The target was an ArsR family transcriptional regulator from Eubacterium.

Target sequence: MITDILKTLSDPTRLRILNLLSHGEMCVCELEYLLGIKQSNLSKHLGILDRNHFIRRNRVNKFVFCQINEEGLHQYDFPGEILSLIQYEEPFCTDEQKYRDYQASPLTCDCLPILLLEDRLKEKRG

Starting nanobody, numbered sequentially along the chain: EVQLQASGGGLVQPGGSLRLSCAASGITGPIYLSSWYRQAPGKQREVVATISRQGLTRYQDSVEGRFTISRDMAKNTVYLQMNSLKPEDTAVYFCNARVIGPTVVQYWGQGTQVTVSS

Backbone model:
């Protein structure tokens, strides 16, 4: 139903997820790192996106990769138009810059769990 | 052993075109992201173009509309068609692949020099 689609897209975190995945598939750790949100919160949003056919999730070895479900995203024109409109707004601009910095780095899915743990330890010290 | 072989660089006049190729061998898992990077003297290496396993393409703003990334999946080869070249495109160009195996590994090709000058 179109109202379910509108509800799904009305959440800033879910728009951030879809915007990042417009670059291609990413593992859950990459999304967690780039978005700066906790795994439980991310998992909830990924579940909503999956149920509403905006993404697919696949296990490859020890990793879960998320990708845009092109059929679901393009069932109507407006989801793609929304993603085009937001790319110049915050927090989407900051997300994009963090992704570009990540791409330029030697980081991969394997090292991100350690970095995420280190970030949590810094937060507790603060 | 995985190897990426980049080729197709050279000297070209402004407004000219070049086509870079990056042939991969020894790949034993899915390539989930293929990329072209460039590095000009004294500058940091930057992402120029990417293509995902599903064929989604993204470009650096300064090259969008002029460069096209593509691939031949049967040959495990990724291309960068560079049109309307400008002196600021002068750099060493590198290809990169992110491959899913027991771990995720990045592989880099040798650089290929692109020089745009009159």
């Amino acid at each position: 139903m179109i109202t379910d689609i509108l509800k799904t897209l009305s959440d800033p975190t879910r728009l951030r997820i879809l915007n990042l995945l417009s670059h291609g598939e990413m593992c859950v750790c990459e999304l967690e790192y780039l978005l700066g949100i906790k795994q439980s919160n991310l998992s909830k949003h990924l579940g909503i996106l999956d149920r509403n056919h905006f993404i697919r999730r696949n296990r490859v070895n020890k990793f879960v990769f998320c990708q845009i479900n092109e059929e679901g995203l393009h069932q109507y024109d407006f989801p793609g138009e929304i993603l085009s409109l937001i790319q110049y707004e915050e927090p989407f601009c900051t997300d994009e810059q963090k992704y570009r910095d990540y791409q330029a780095s030697p980081l991969t899915c394997d090292c991100l769990p350690i970095l995420l743990l280190e970030d949590r330890l810094k937060e507790k010290r603060g | 052993e995985v190897q990426l072989q980049a080729s197709g660089g050279g000297l070209v006049q402004p407004g000219g075109s070049l086509r870079l190729s990056c042939a991969a061998s020894g790949i034993t898992g899915p390539i989930y992201l293929s990329s072209w990077y460039r590095q000009a003297p004294g500058k940091q290496r930057e992402v120029v173009a990417t293509i995902s396993r599903q064929g989604l393409t993204r470009y650096q703003d300064s090259v969008e509309g002029r460069f096209t990334i593509s691939r031949d999946m049967a040959k495990n080869t990724v291309y960068l068609q560079m049109n309307s070249l400008k002196p600021e495109d002068t750099a060493v160009y590198f290809c990169n692949a992110r491959v899913i195996g027991p771990t995720v590994v990045q592989y880099w090709g040798q650089g290929t020099q692109v020089t745009v000058s009159s």

All structures and binding outcomes here are computed predictions, and none was measured in an experiment.

The first candidate, Q54H+R58L in CDR2, was predicted to bind far worse than the starting design, which remained the template. The binder's Q54 had hydrogen bonded to target E25 and Q67, while its R58 had hydrogen bonded to target S22, rested on H23 and formed a salt bridge with E96. No reliable pose emerged. Leucine cannot make those polar bonds and histidine is less adaptable than glutamine, so either replacement could have been responsible.

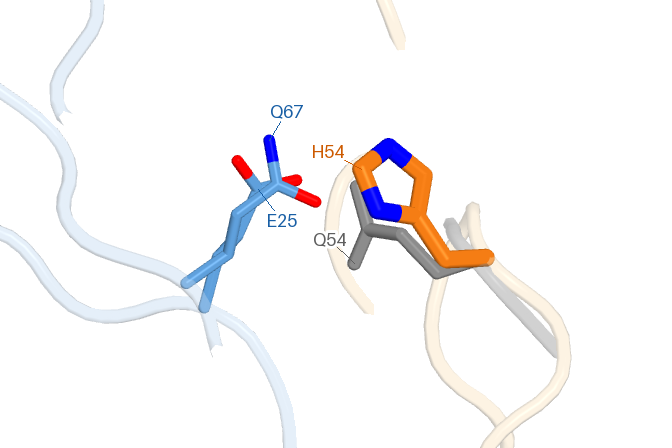
Q54H near target E25 and Q67, with the variant laid onto the earlier pose, the old side chain in gray, the new one in orange and target residues in blue. These views use one predicted model apiece and draw its polar contacts as dashes; the text goes by what most predictions agree on, which may be fewer bonds.

With T50D, also in CDR2, predicted binding was reduced. The threonine had only grazed target Q103, and the aspartate version could not be placed with confidence. A charge at the margin of the interface may have lost water without finding a partner.

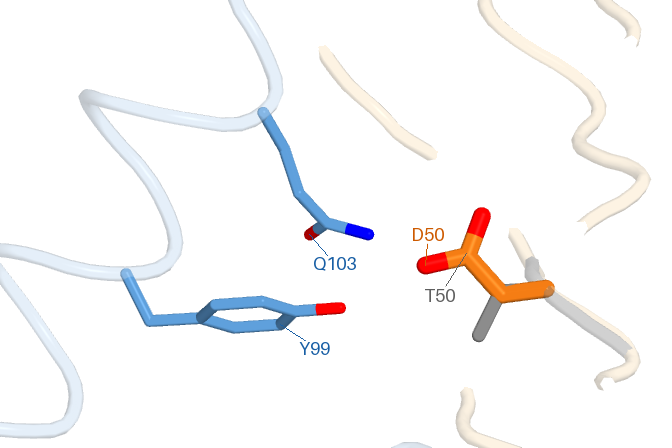
T50D laid onto the earlier pose, beside target Y99 and Q103.

S52L+V104F was a much poorer predicted binder. In CDR2, S52 had lain at the edge of target H23 and G24. In CDR3, V104 had packed against target F63, T108 and C109, with its backbone hydrogen bonded to D110. Both replacements added bulk, and crowding at either site could explain the lack of a dependable pose.

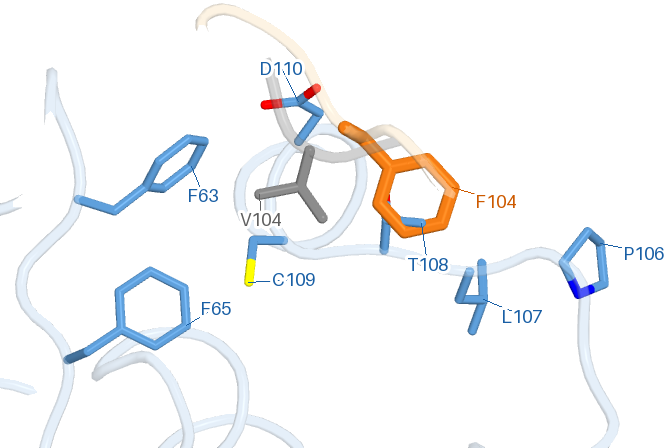
V104F laid onto the earlier pose, among target F63, F65 and P106 to D110.

Predicted binding fell sharply with L56E. This CDR2 leucine had made only glancing contact with target L21, S22, G24 and E70, yet the glutamate left the complex without a settled pose. It would have put a negative charge near the target's own E70, and repulsion seemed a likely cause.

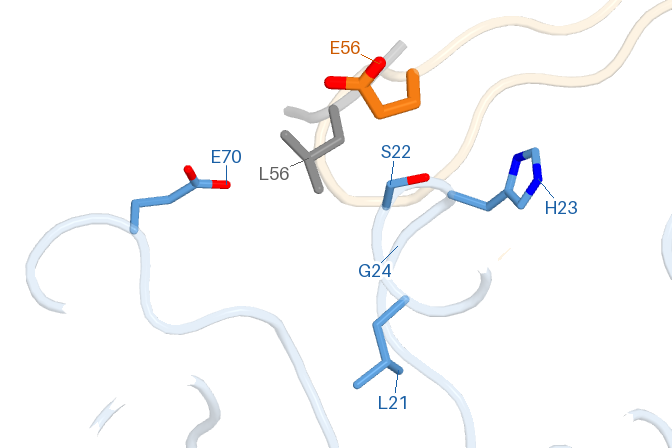
L56E beside target L21 to G24 and E70.

R58K+I100V was predicted to bind far better and became the template. The binder's K58 kept the hydrogen bond to target S22 and packed against both S22 and H23, though the salt bridge to E96 was gone. In CDR3, I100 had contacted target V60 and F65, and the smaller valine took in F63 as well. It may have seated more neatly on these hydrophobic strand residues, but the gain could not be divided between the two replacements.

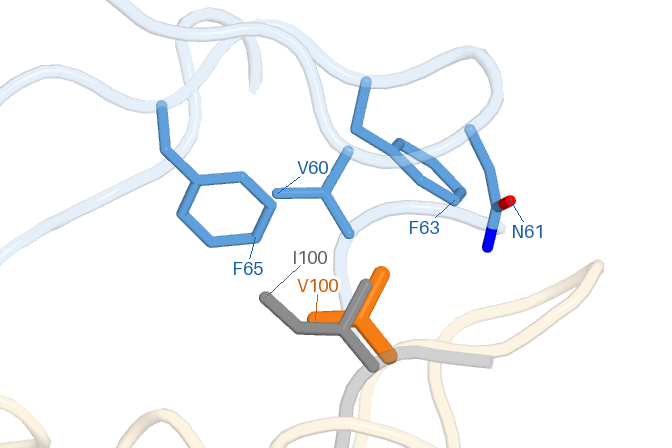
I100V against target V60, N61, F63 and F65.

P30I+P102L improved predicted binding, and both replacements joined the template. Position 30 in CDR1 just brushed target V60 before and after, and position 102 in CDR3 stayed in equally light contact with target N61, K62 and F63. The contacts therefore did not explain the gain. Removing the prolines may have let one or both loops adopt a more comfortable backbone shape.

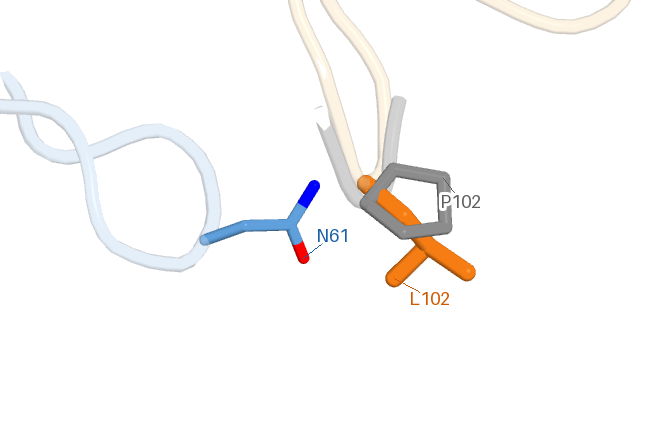
P102L next to target N61.

Q54T gave a poorer predicted binder. In the template, the glutamine hydrogen bonded to target E25 and lay against Q67, whereas threonine lost the bond and hardly reached Q67. The short, branched side chain was probably unable to span the gap.

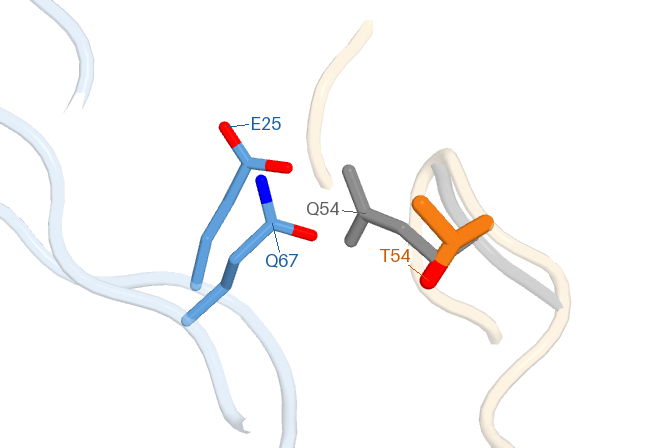
Q54T with target E25 and Q67.

V104F, on its own, was predicted to bind much worse. The valine had sat among target F63, T108 and C109, its backbone bonded to T108 and D110, and with phenylalanine no convincing pose was found. The ring was probably too large for a site where the two main chains came so close. This replacement alone could have accounted for the loss with S52L+V104F, which left the effect of S52L unknown.

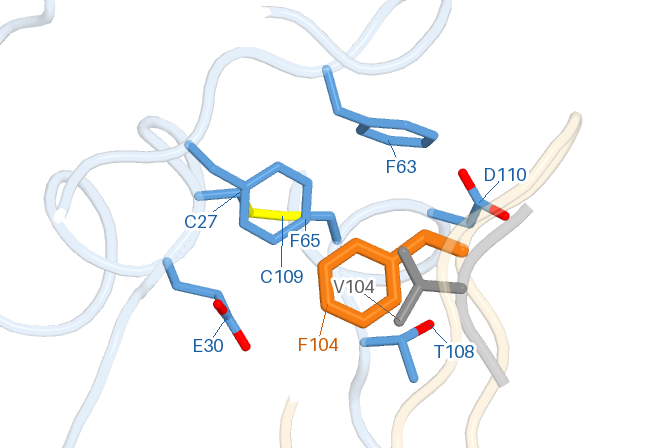
V104F among target C27, E30, F63, F65 and T108 to D110.

For L33F+G101A, predicted binding was greatly reduced. The binder's L33 in CDR1 had lightly touched target H23, Y99 and Q103, and G101 in CDR3 had made a backbone hydrogen bond to N61. The nanobody shifted, bringing F33 onto target L83, S84 and Q87 and A101 near E70 and H74. Binder Y37, Q54 and R98 lost their respective contacts with target A104, E25 and E30. Either the ring did not fit the original site or the loop needed glycine's flexibility, or perhaps both.

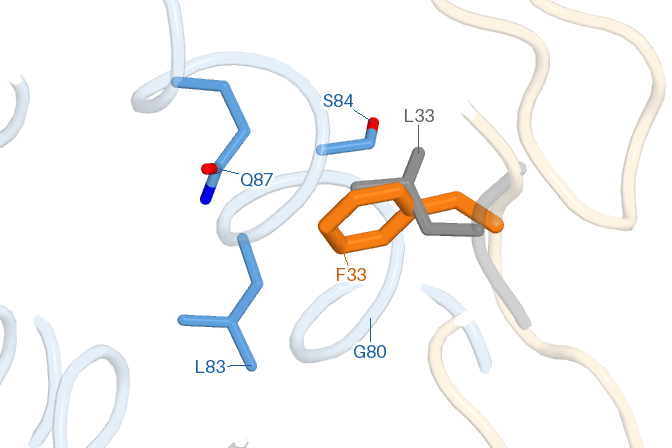
L33F near target G80, L83, S84 and Q87, with the old binder laid onto the new pose.

The candidate Q54N+V104I was predicted to bind worse. Asparagine hydrogen bonded to target Q67 but gave up E25. Isoleucine kept the packing on target F63, T108 and C109 and the backbone bond to D110, but lost the one to T108. Binder I30, R53 and L56 gained packing on target V60, E25 and S22, respectively, while K58 lost its bond to S22. The added packing apparently did not repay the missing hydrogen bonds, whichever replacement mattered more.

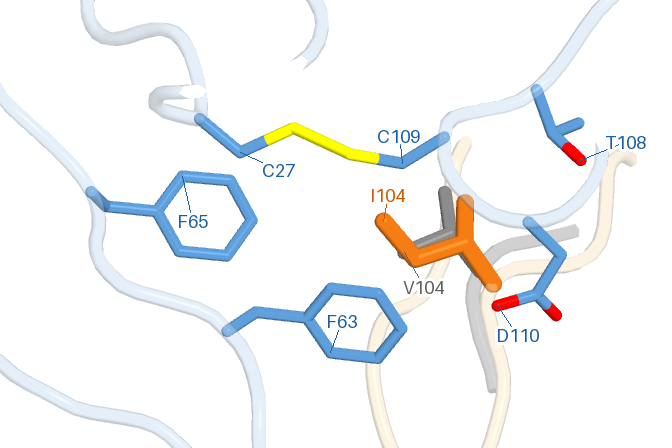
V104I among target C27, F63, F65 and T108 to D110.

Y32I+L33Y, in CDR1, made a far poorer predicted binder. The ring of Y32 had covered target E25 and F65, and its hydroxyl had bonded to E30, a combination that isoleucine could not supply. Tyrosine at 33 again put an aromatic ring where leucine had skimmed target H23, Y99 and Q103. With no trustworthy pose, the two possible costs could not be separated.

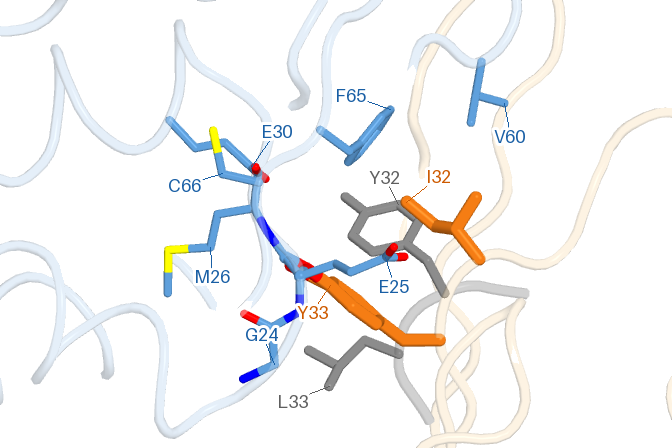
Y32I+L33Y, with target G24 to M26, E30, V60, F65 and C66.

T103V left predicted binding essentially unchanged, and the template kept its threonine. Both versions of this CDR3 residue packed against target D110. Valine has nearly the same shape but no hydroxyl, which suggested that shape was what this contact required.

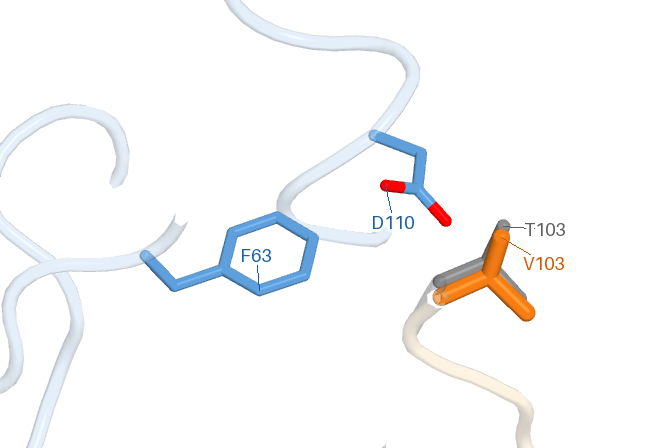
T103V beside target F63 and D110.

Predicted binding dropped steeply with S35N+Q54K. Position 35 in CDR1 stayed in marginal contact with target Q103. The lysine gave up glutamine's contacts with target E25 and Q67 and came close to the target's R56, setting two positive charges side by side. Binder R98 gained a hydrogen bond to target Q103, while Y37 lost its packing on target A104. Repulsion was the most obvious explanation, although S35N may have contributed.

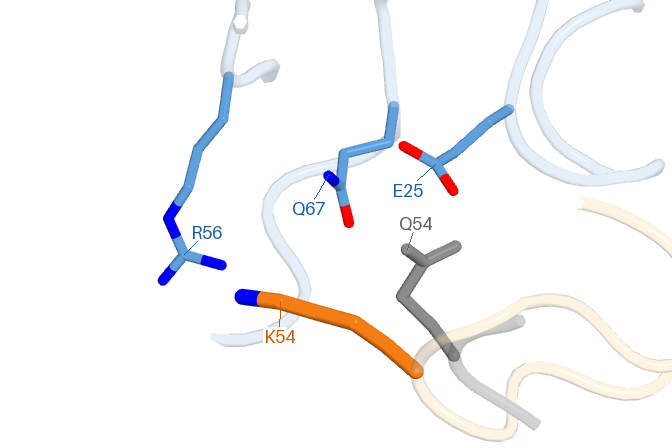
Q54K near target E25, R56 and Q67.

K58M was predicted to bind far worse. The lysine had packed on target S22 and H23 and hydrogen bonded to S22, and methionine yielded no well-defined complex. Since methionine has a similar length and flexibility, the charged, hydrogen-bonding tip seemed to be what mattered. That also fitted the earlier loss in the candidate containing R58L.

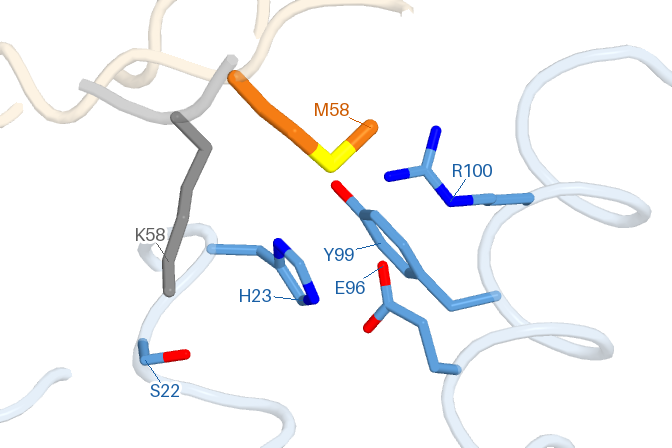
K58M with target S22, H23, E96, Y99 and R100.

Q54I+K58R reduced predicted binding. Isoleucine could not hydrogen bond to target E25 and made only faint contact with Q67, I68 and E70. Arginine bonded to target S22 and H23 and restored the salt bridge with E96, yet these extra polar contacts did not yield a net gain. Because position 54 changed too, the candidate did not establish that lysine was better than arginine.

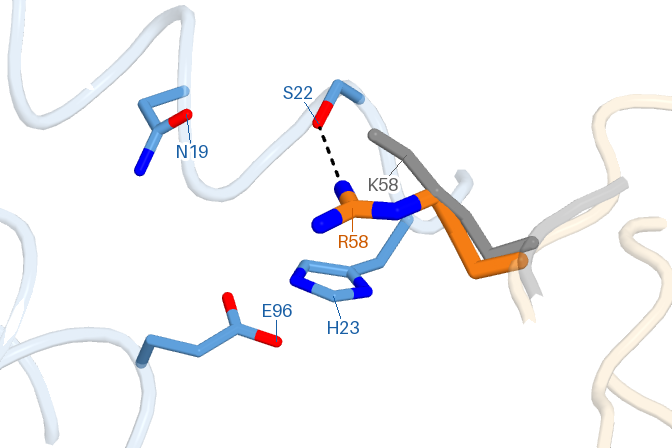
K58R beside target N19, S22, H23 and E96.

With V104I+Q106Y in CDR3, the nanobody was a much poorer predicted binder. I104 packed on target C27, F63, F65 and C109 but lost both of valine's backbone bonds, to T108 and D110. Q106 had bonded to the backbone of target S105 and L107; tyrosine instead bonded to target Y102 and the C109 backbone and leaned on T108. Binder Y37 lost its packing on target A104, and K58 and R98 lost their bonds to target S22 and Y102. The larger side chains may have pried CDR3 from its close fit along the target's chain.

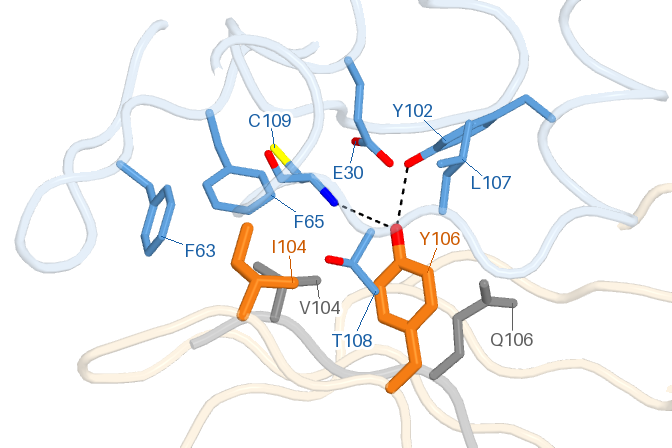
V104I+Q106Y among target E30, F63, F65, Y102 and L107 to C109.

L56F was predicted to bind better and was carried forward. Where leucine had only skirted the surface, phenylalanine packed against target S22, I68 and E70. Binder Q54 also exchanged its hydrogen bond to target E25 for one to the backbone of I68. The broad, neutral ring probably filled spare room without the charge conflict suspected for glutamate.

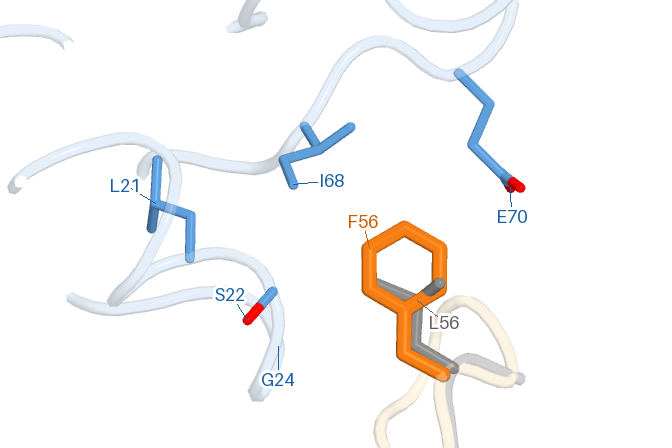
L56F against target L21, S22, G24, I68 and E70.

That candidate was the best of the run. It differed from the start by P30I+L56F+R58K+I100V+P102L, had a confidently modelled interface and was predicted to bind far better.

Final sequence: EVQLQASGGGLVQPGGSLRLSCAASGITGIIYLSSWYRQAPGKQREVVATISRQGFTKYQDSVEGRFTISRDMAKNTVYLQMNSLKPEDTAVYFCNARVVGLTVVQYWGQGTQVTVSS

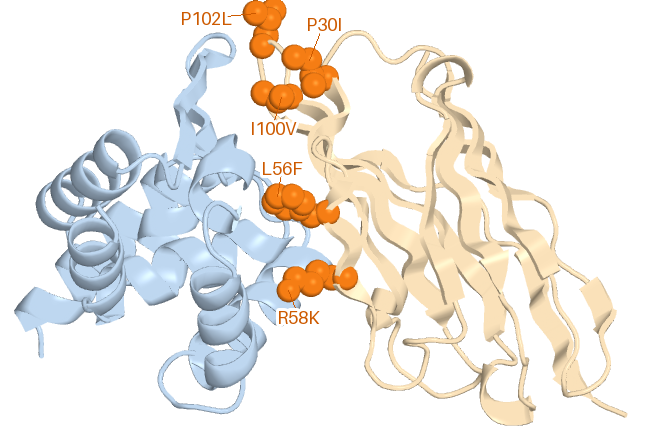
The whole final complex, with the target in pale blue, the binder in pale orange and the side chains that differ from the start as orange spheres.

For this target, the predictions favored a compact CDR3 against the hydrophobic strand residues V60, F63 and F65 and the neighbouring stretch from T108 to D110. Valines at binder positions 100 and 104 supplied the packing, supported by backbone hydrogen bonds from G101 and V104. Phenylalanine at 104 was strongly disfavored, and isoleucine lost ground in both pairings tried. Position 103 accepted threonine or valine, and replacing the prolines at 30 and 102 helped as a pair.

In CDR2, the predictions favored a neutral aromatic ring at 56, over target S22, I68 and E70, and a long, positively charged hydrogen-bond donor at 58, beside target S22 and H23. Position 54 did best with glutamine, probably because it is long, polar and uncharged. The rest of the modelled interface came from binder Y32 on target E25 and F65, R53 paired with target E25, and Y37, R98 and Q106 along target Y102 to L107, although none of these was tested alone. The replacements to avoid, by these predictions, were acidic residues at 50 or 56 and a nonpolar residue at 58, with less certain warnings against lysine at 54 and an aromatic ring at 33.